# Side-chain swaps in a minibinder against a Bacillus Aha1-like domain

The target was the Activator of Hsp90 ATPase homologue 1/2-like C-terminal domain-containing protein from Bacillus coahuilensis.

Target sequence: MKFTYTIYILASKESVWDVLTKGSHTEKYFFSSTVDSKWDVGSLVTYKRHGELDVLGEVVEITPYQSVTFTWRHVSDHRDQPTSVTFLVDEEQDTVKLTLIHDGLVESDFYPDENHFIGVNNGWPAILSNLKSYIETGLTLPRIHV

The site lay mostly on strands, which carried hydrophobic L44, L53 and L56 alongside charged K48, E52 and E58. Loop residues V75, S76 and H78 extended it.

Starting 64-residue binder: MKKVKGLEEVEKVRVKSISGYEPDEREDAYLAKYYSEKAGRDRYALVLADNYDAELNEILIPAQ

All structures and outcomes were computed from models of the interface, not measured. Each mutant was compared with the template, the best design up to that point.

## R to M at position 43

This swap in binder strand 4 reduced predicted binding. R43 had packed against target E58 and formed a salt bridge with it, whereas methionine only grazed it. Binder L31 gained contact with target L56, but the lost charge pairing probably mattered more.

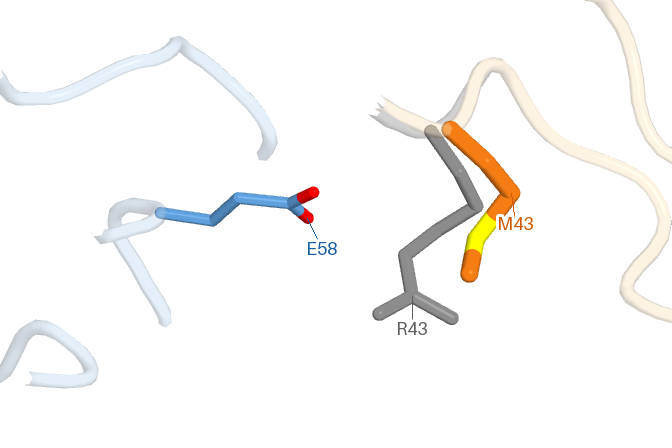
R to M at position 43 beside target E58, with the old side chain gray, the new one orange and target residues blue. In every panel, a dashed line is a polar contact in that particular model; the text counts only contacts that most of the models share.

## V to A at position 15, R to Q at 26

Together these swaps gave a large predicted loss, with no reliable binding pose. V15, in strand 2, had rested on target V75, and R26, in strand 3, had formed a salt bridge with target E52. Either the smaller alanine or the uncharged glutamine could have been responsible.

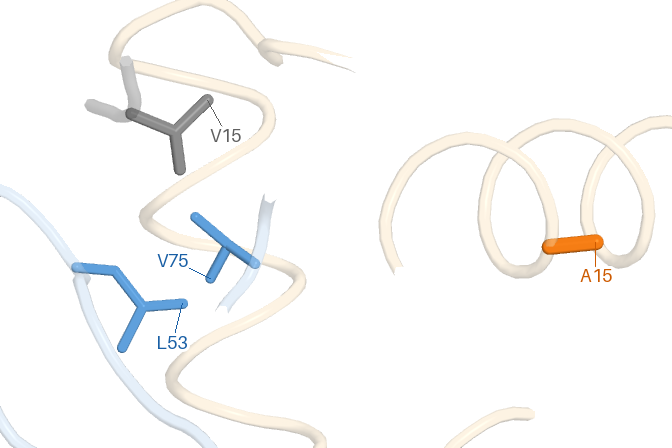
V to A at position 15, overlaid on the template's pose, with target L53 and V75.

## I to L at position 18, L to V at 31

The pair was predicted to be deleterious. Loop residue 18 traded packing on target S76 and a backbone hydrogen bond to H78 for contact with V75. In strand 3, valine touched target L56 as well as L44, while binder R43 stopped packing on target E58. Neither swap could be blamed individually.

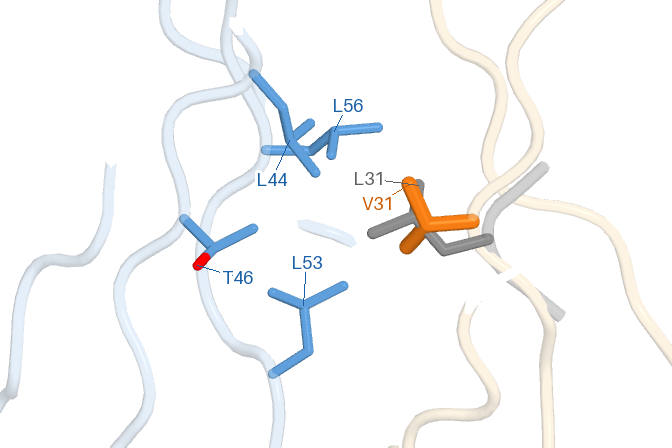
L to V at position 31, with target L44, T46, L53 and L56.

## R to L at position 26

Leucine here was expected to reduce affinity. It still packed on target E52 but could not form the salt bridge, and binder R14 also lost its packing there. Nonpolar contact appeared a poor substitute for complementary charge.

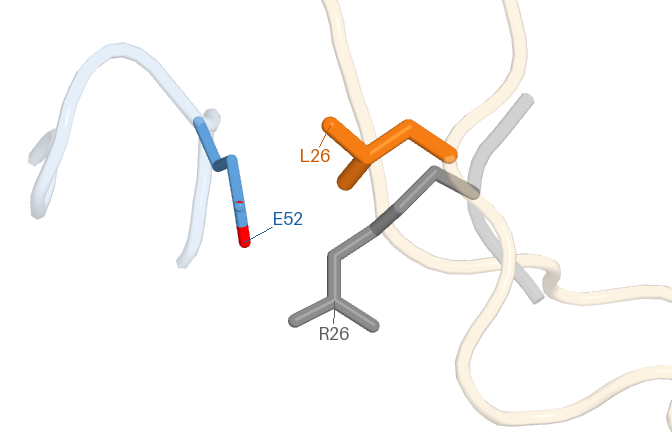
R to L at position 26, with target E52.

## E to D at position 11, R to D at 14

Predicted binding fell sharply, and the mutant could not be placed with confidence. Both positions lay in strand 2. E11 had formed a salt bridge with target K48, while R14 had packed on target E52 and hydrogen-bonded backbone to backbone with L53. Aspartate might have been too short at 11, or repelled by E52 at 14.

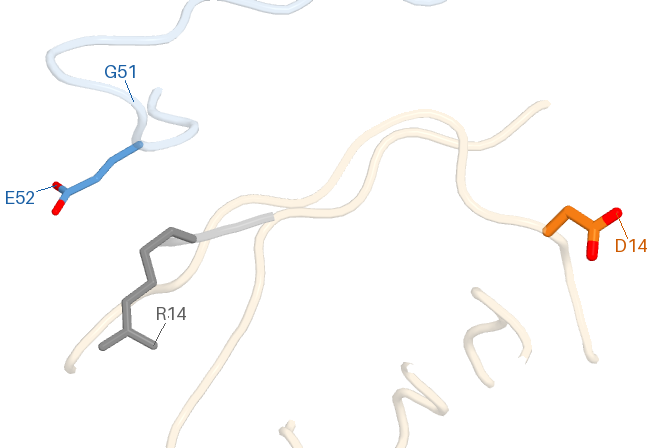
R to D at position 14, overlaid on the template's pose, with target G51 and E52.

## I to L at position 18, R to Y at 43, Y to R at 44

A large predicted loss followed, leaving the pose uncertain. Binder I18 had contacted target S76 and H78, R43 had paired with target E58, and Y44 had packed on target L44 and E58. Exchanging the charged and aromatic neighbors plausibly mismatched both, although the loop swap could have contributed.

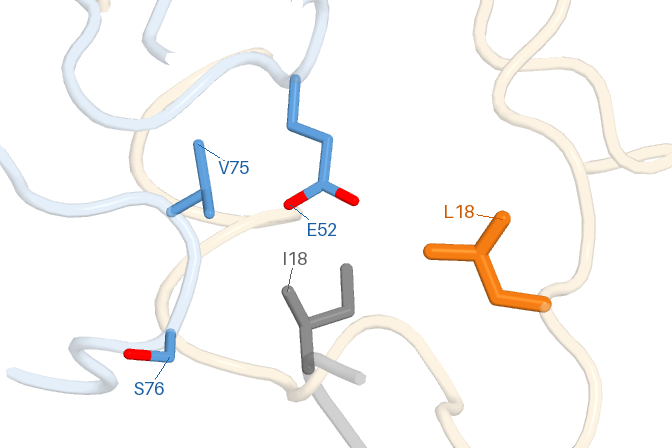
I to L at position 18, overlaid on the template's pose, with target E52, V75 and S76.

## R to Y at position 26

Tyrosine was predicted to be strongly deleterious, and no dependable pose emerged. Like leucine, it lacked the charge that had paired with target E52. Its rigid ring may also have fitted badly where flexible arginine had lain.

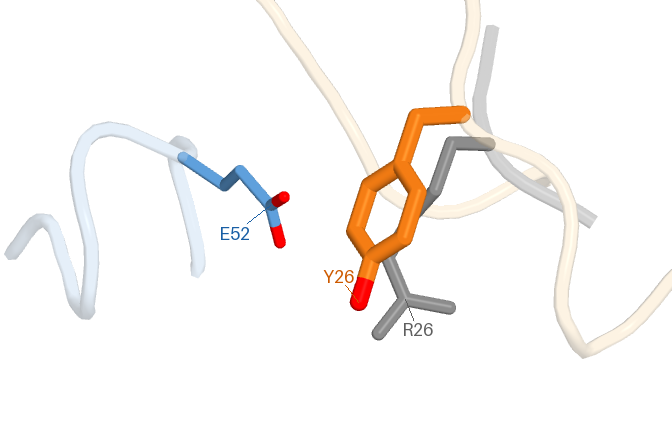
R to Y at position 26, with target E52.

## Y to H at position 44

This single swap greatly reduced predicted binding and left the binder's placement unresolved. Y44 had packed on target L44 and E58, with a backbone hydrogen bond to E58. Histidine's smaller, more polar ring presumably covered that surface less well.

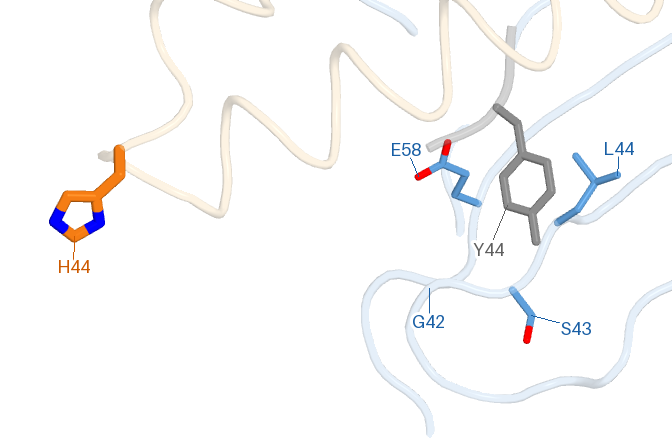
Y to H at position 44, overlaid on the template's pose, with target G42, S43, L44 and E58.

## R to Y at position 14, I to M at 18, R to E at 26

The mutant showed a predicted loss. Y14 kept the backbone bond to target L53 but no longer packed on E52, and E26 put a like charge beside that glutamate. M18 only brushed the target loop. Packing also disappeared between binder V13 and target L53, and between binder R43 and target E58. Repulsion was one plausible cause among several.

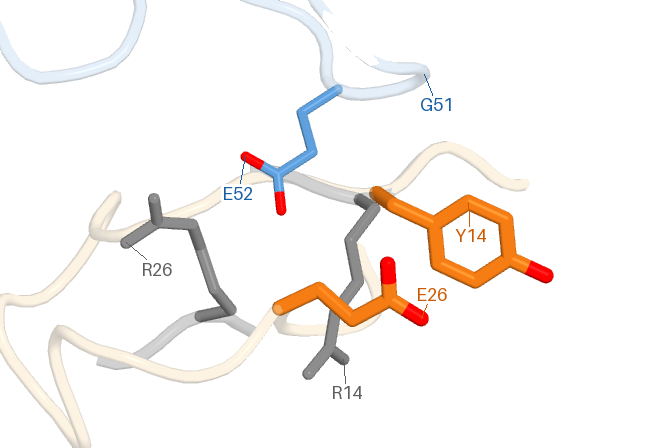
R to Y at position 14 and R to E at 26, with target G51 and E52.

## S to G at position 17, I to L at 18, D to N at 24

These loop swaps improved predicted binding, and the mutant became the template. Like serine, G17 made only glancing contact with the target loop. L18 kept the backbone bond to target H78 but lost packing on S76, and position 24 made no lasting contact before or after.

Binder L31 gained target L56, while binder V15 and R43 lost packing on target V75 and E58, respectively. The contacts did not explain the gain.

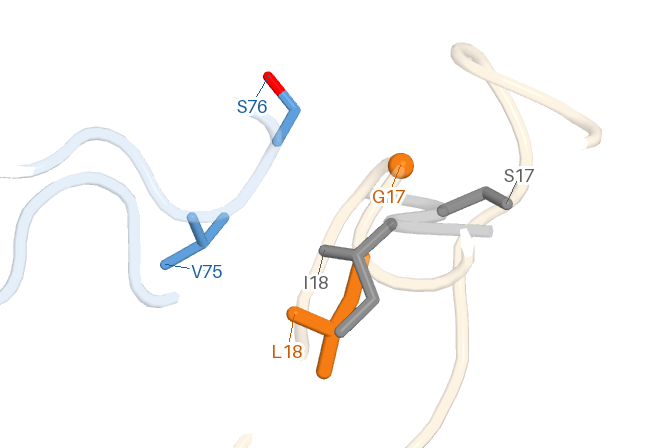
I to L at position 18 and S to G at 17, with target V75 and S76.

## R to N at position 14, L to H at 31, L to V at 46

This combination was expected to reduce affinity greatly, and it yielded no trustworthy pose. R14 had lain against target E52, L31 against target L44 and L56, and L46, in strand 4, against target L53 and V75. Shorter side chains at 14 and 46, or a polar ring at 31, could each have disrupted that packing.

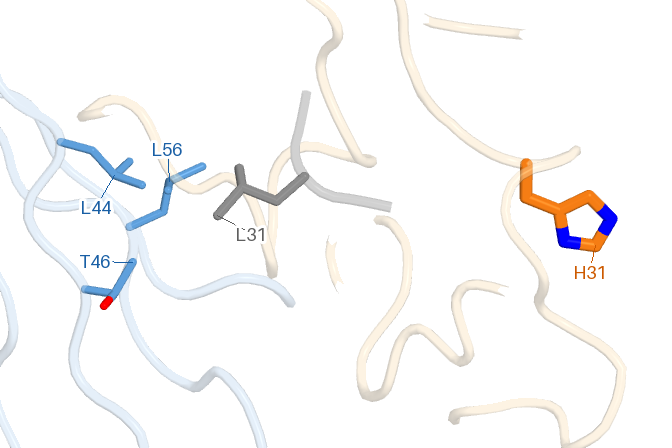
L to H at position 31, overlaid on the template's pose, with target L44, T46 and L56.

## K to M at position 16, L to H at 18, R to Q at 43

The predicted loss was large, with no convincing pose. K16, in strand 2, had only skimmed target E52, V75 and S76, while L18 had made the backbone bond to target H78. Glutamine, like methionine earlier, could not replace R43's salt bridge to target E58, though that was only one suspect.

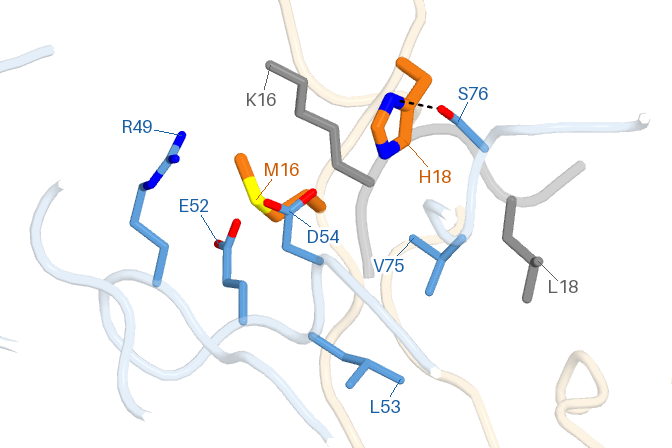
K to M at position 16 and L to H at 18, with target R49, E52, L53, D54, V75 and S76.

## L to V at position 31, L to K at 48

The two swaps were predicted to be beneficial and were carried forward. Valine kept leucine's contacts with target L44 and L56, and binder position 48, in strand 4, made no steady contact either way. Binder V15 and R43 regained packing on target V75 and E58, respectively, which may have helped. Valine at 31 had earlier appeared in a losing mutant, so its own contribution remained unclear.

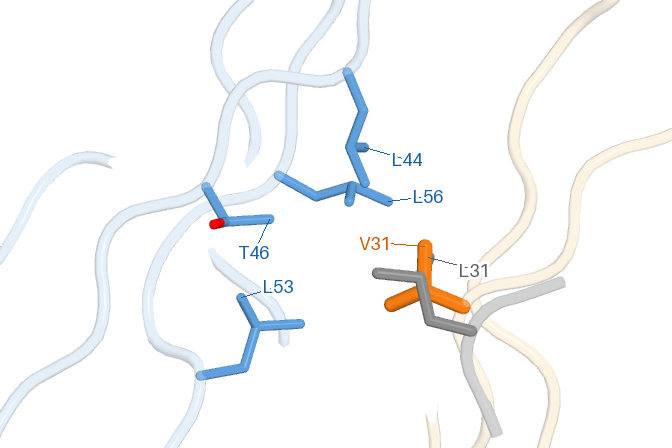
L to V at position 31, with target L44, T46, L53 and L56.

## R to G at position 14, V to I at 31, L to N at 46

Predicted binding was much reduced, and the pose was undetermined. Glycine, which tends to destabilize strands, removed the side chain that had packed on target E52. Asparagine introduced a polar amide where L46 had met target L53 and V75. Both seemed likelier causes than the conservative change from V31, which had contacted target L44 and L56.

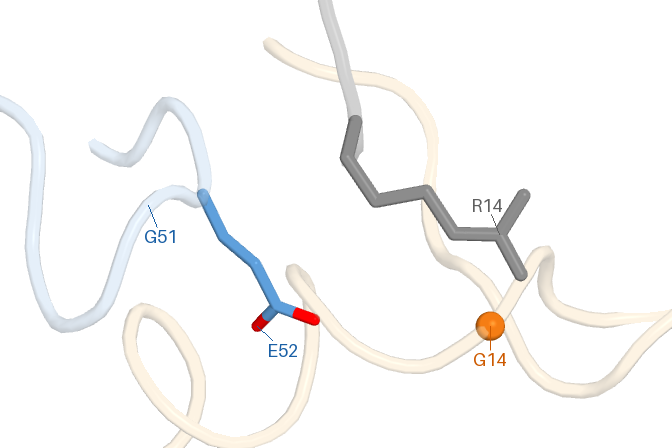
R to G at position 14, overlaid on the template's pose, with target G51 and E52.

## E to S at position 11, Y to G at 44, L to D at 46

These swaps were predicted to be highly deleterious, leaving no credible pose. Serine lacked E11's charge for target K48, glycine removed the ring from target L44 and E58, and aspartate put a charge where leucine had met target L53 and V75. Any of these might have sufficed.

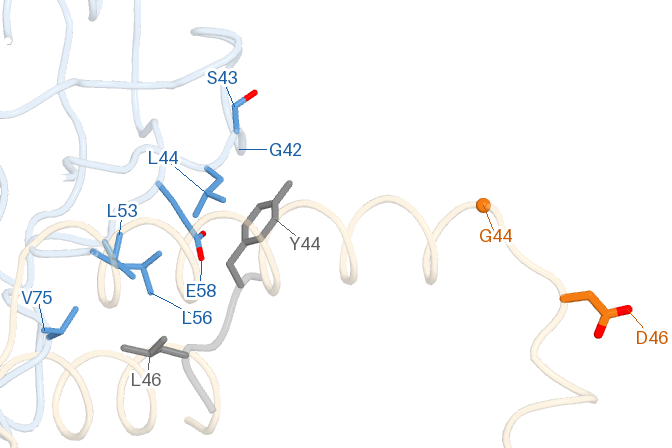
Y to G at position 44 and L to D at 46, overlaid on the template's pose, with target G42, S43, L44, L53, L56, E58 and V75.

## G to N at position 17

Asparagine was expected to enhance affinity and was kept. Glycine had only brushed target S76 and H78, whereas N17 made a backbone hydrogen bond to S76. That bond probably outweighed binder V15's lost packing on target V75.

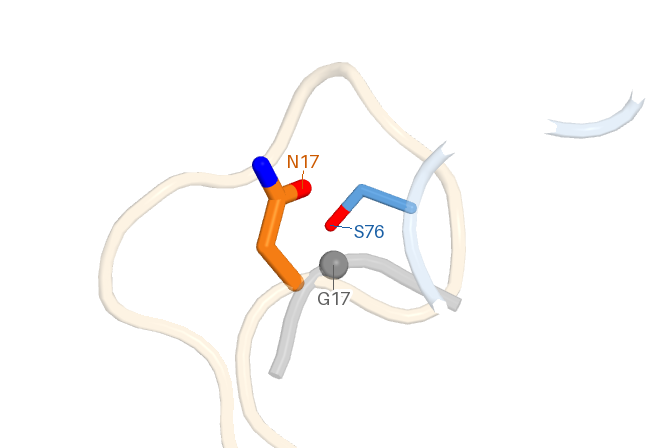
G to N at position 17, with target S76.

## The final design and the target's preferences

That last mutant was the best overall, with a confidently modelled interface and a large predicted gain over the start. It carried the new residues N17, L18, N24, V31 and K48.

Final sequence: MKKVKGLEEVEKVRVKNLSGYEPNEREDAYVAKYYSEKAGRDRYALVKADNYDAELNEILIPAQ

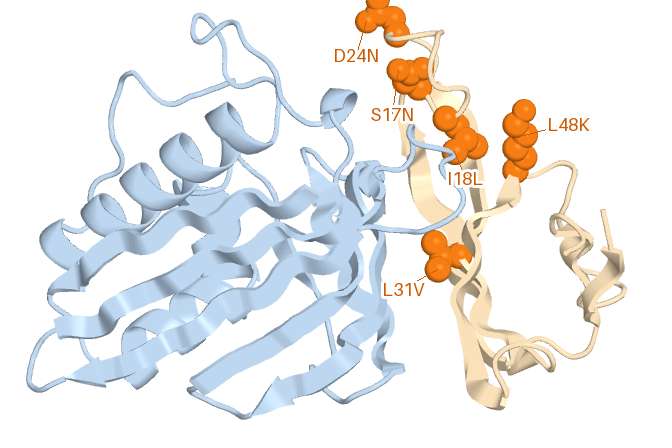
The final complex, with the target pale blue, the binder pale orange and side chains that differ from the start as orange spheres.

The predictions favored a hydrophobic core bordered by complementary charges. Binder V13, V15 and L46 covered target L53, with L46 also reaching V75, and leucine or valine at 31 covered target L44 and L56. Binder R26 and R43 paired with target E52 and E58, and E11 with target K48. Binder R14 packed on target E52 and bonded to the L53 backbone, while N17 and L18 made backbone hydrogen bonds to target S76 and H78.

Single swaps gave the clearest guidance: the models preferred arginine at 26 and 43, tyrosine over histidine at 44, and asparagine over glycine at 17. Combined swaps argued more tentatively against acidic residues near target E52, shorter side chains at binder positions 11, 14, 15 and 46, and polar ones at 31 and 46.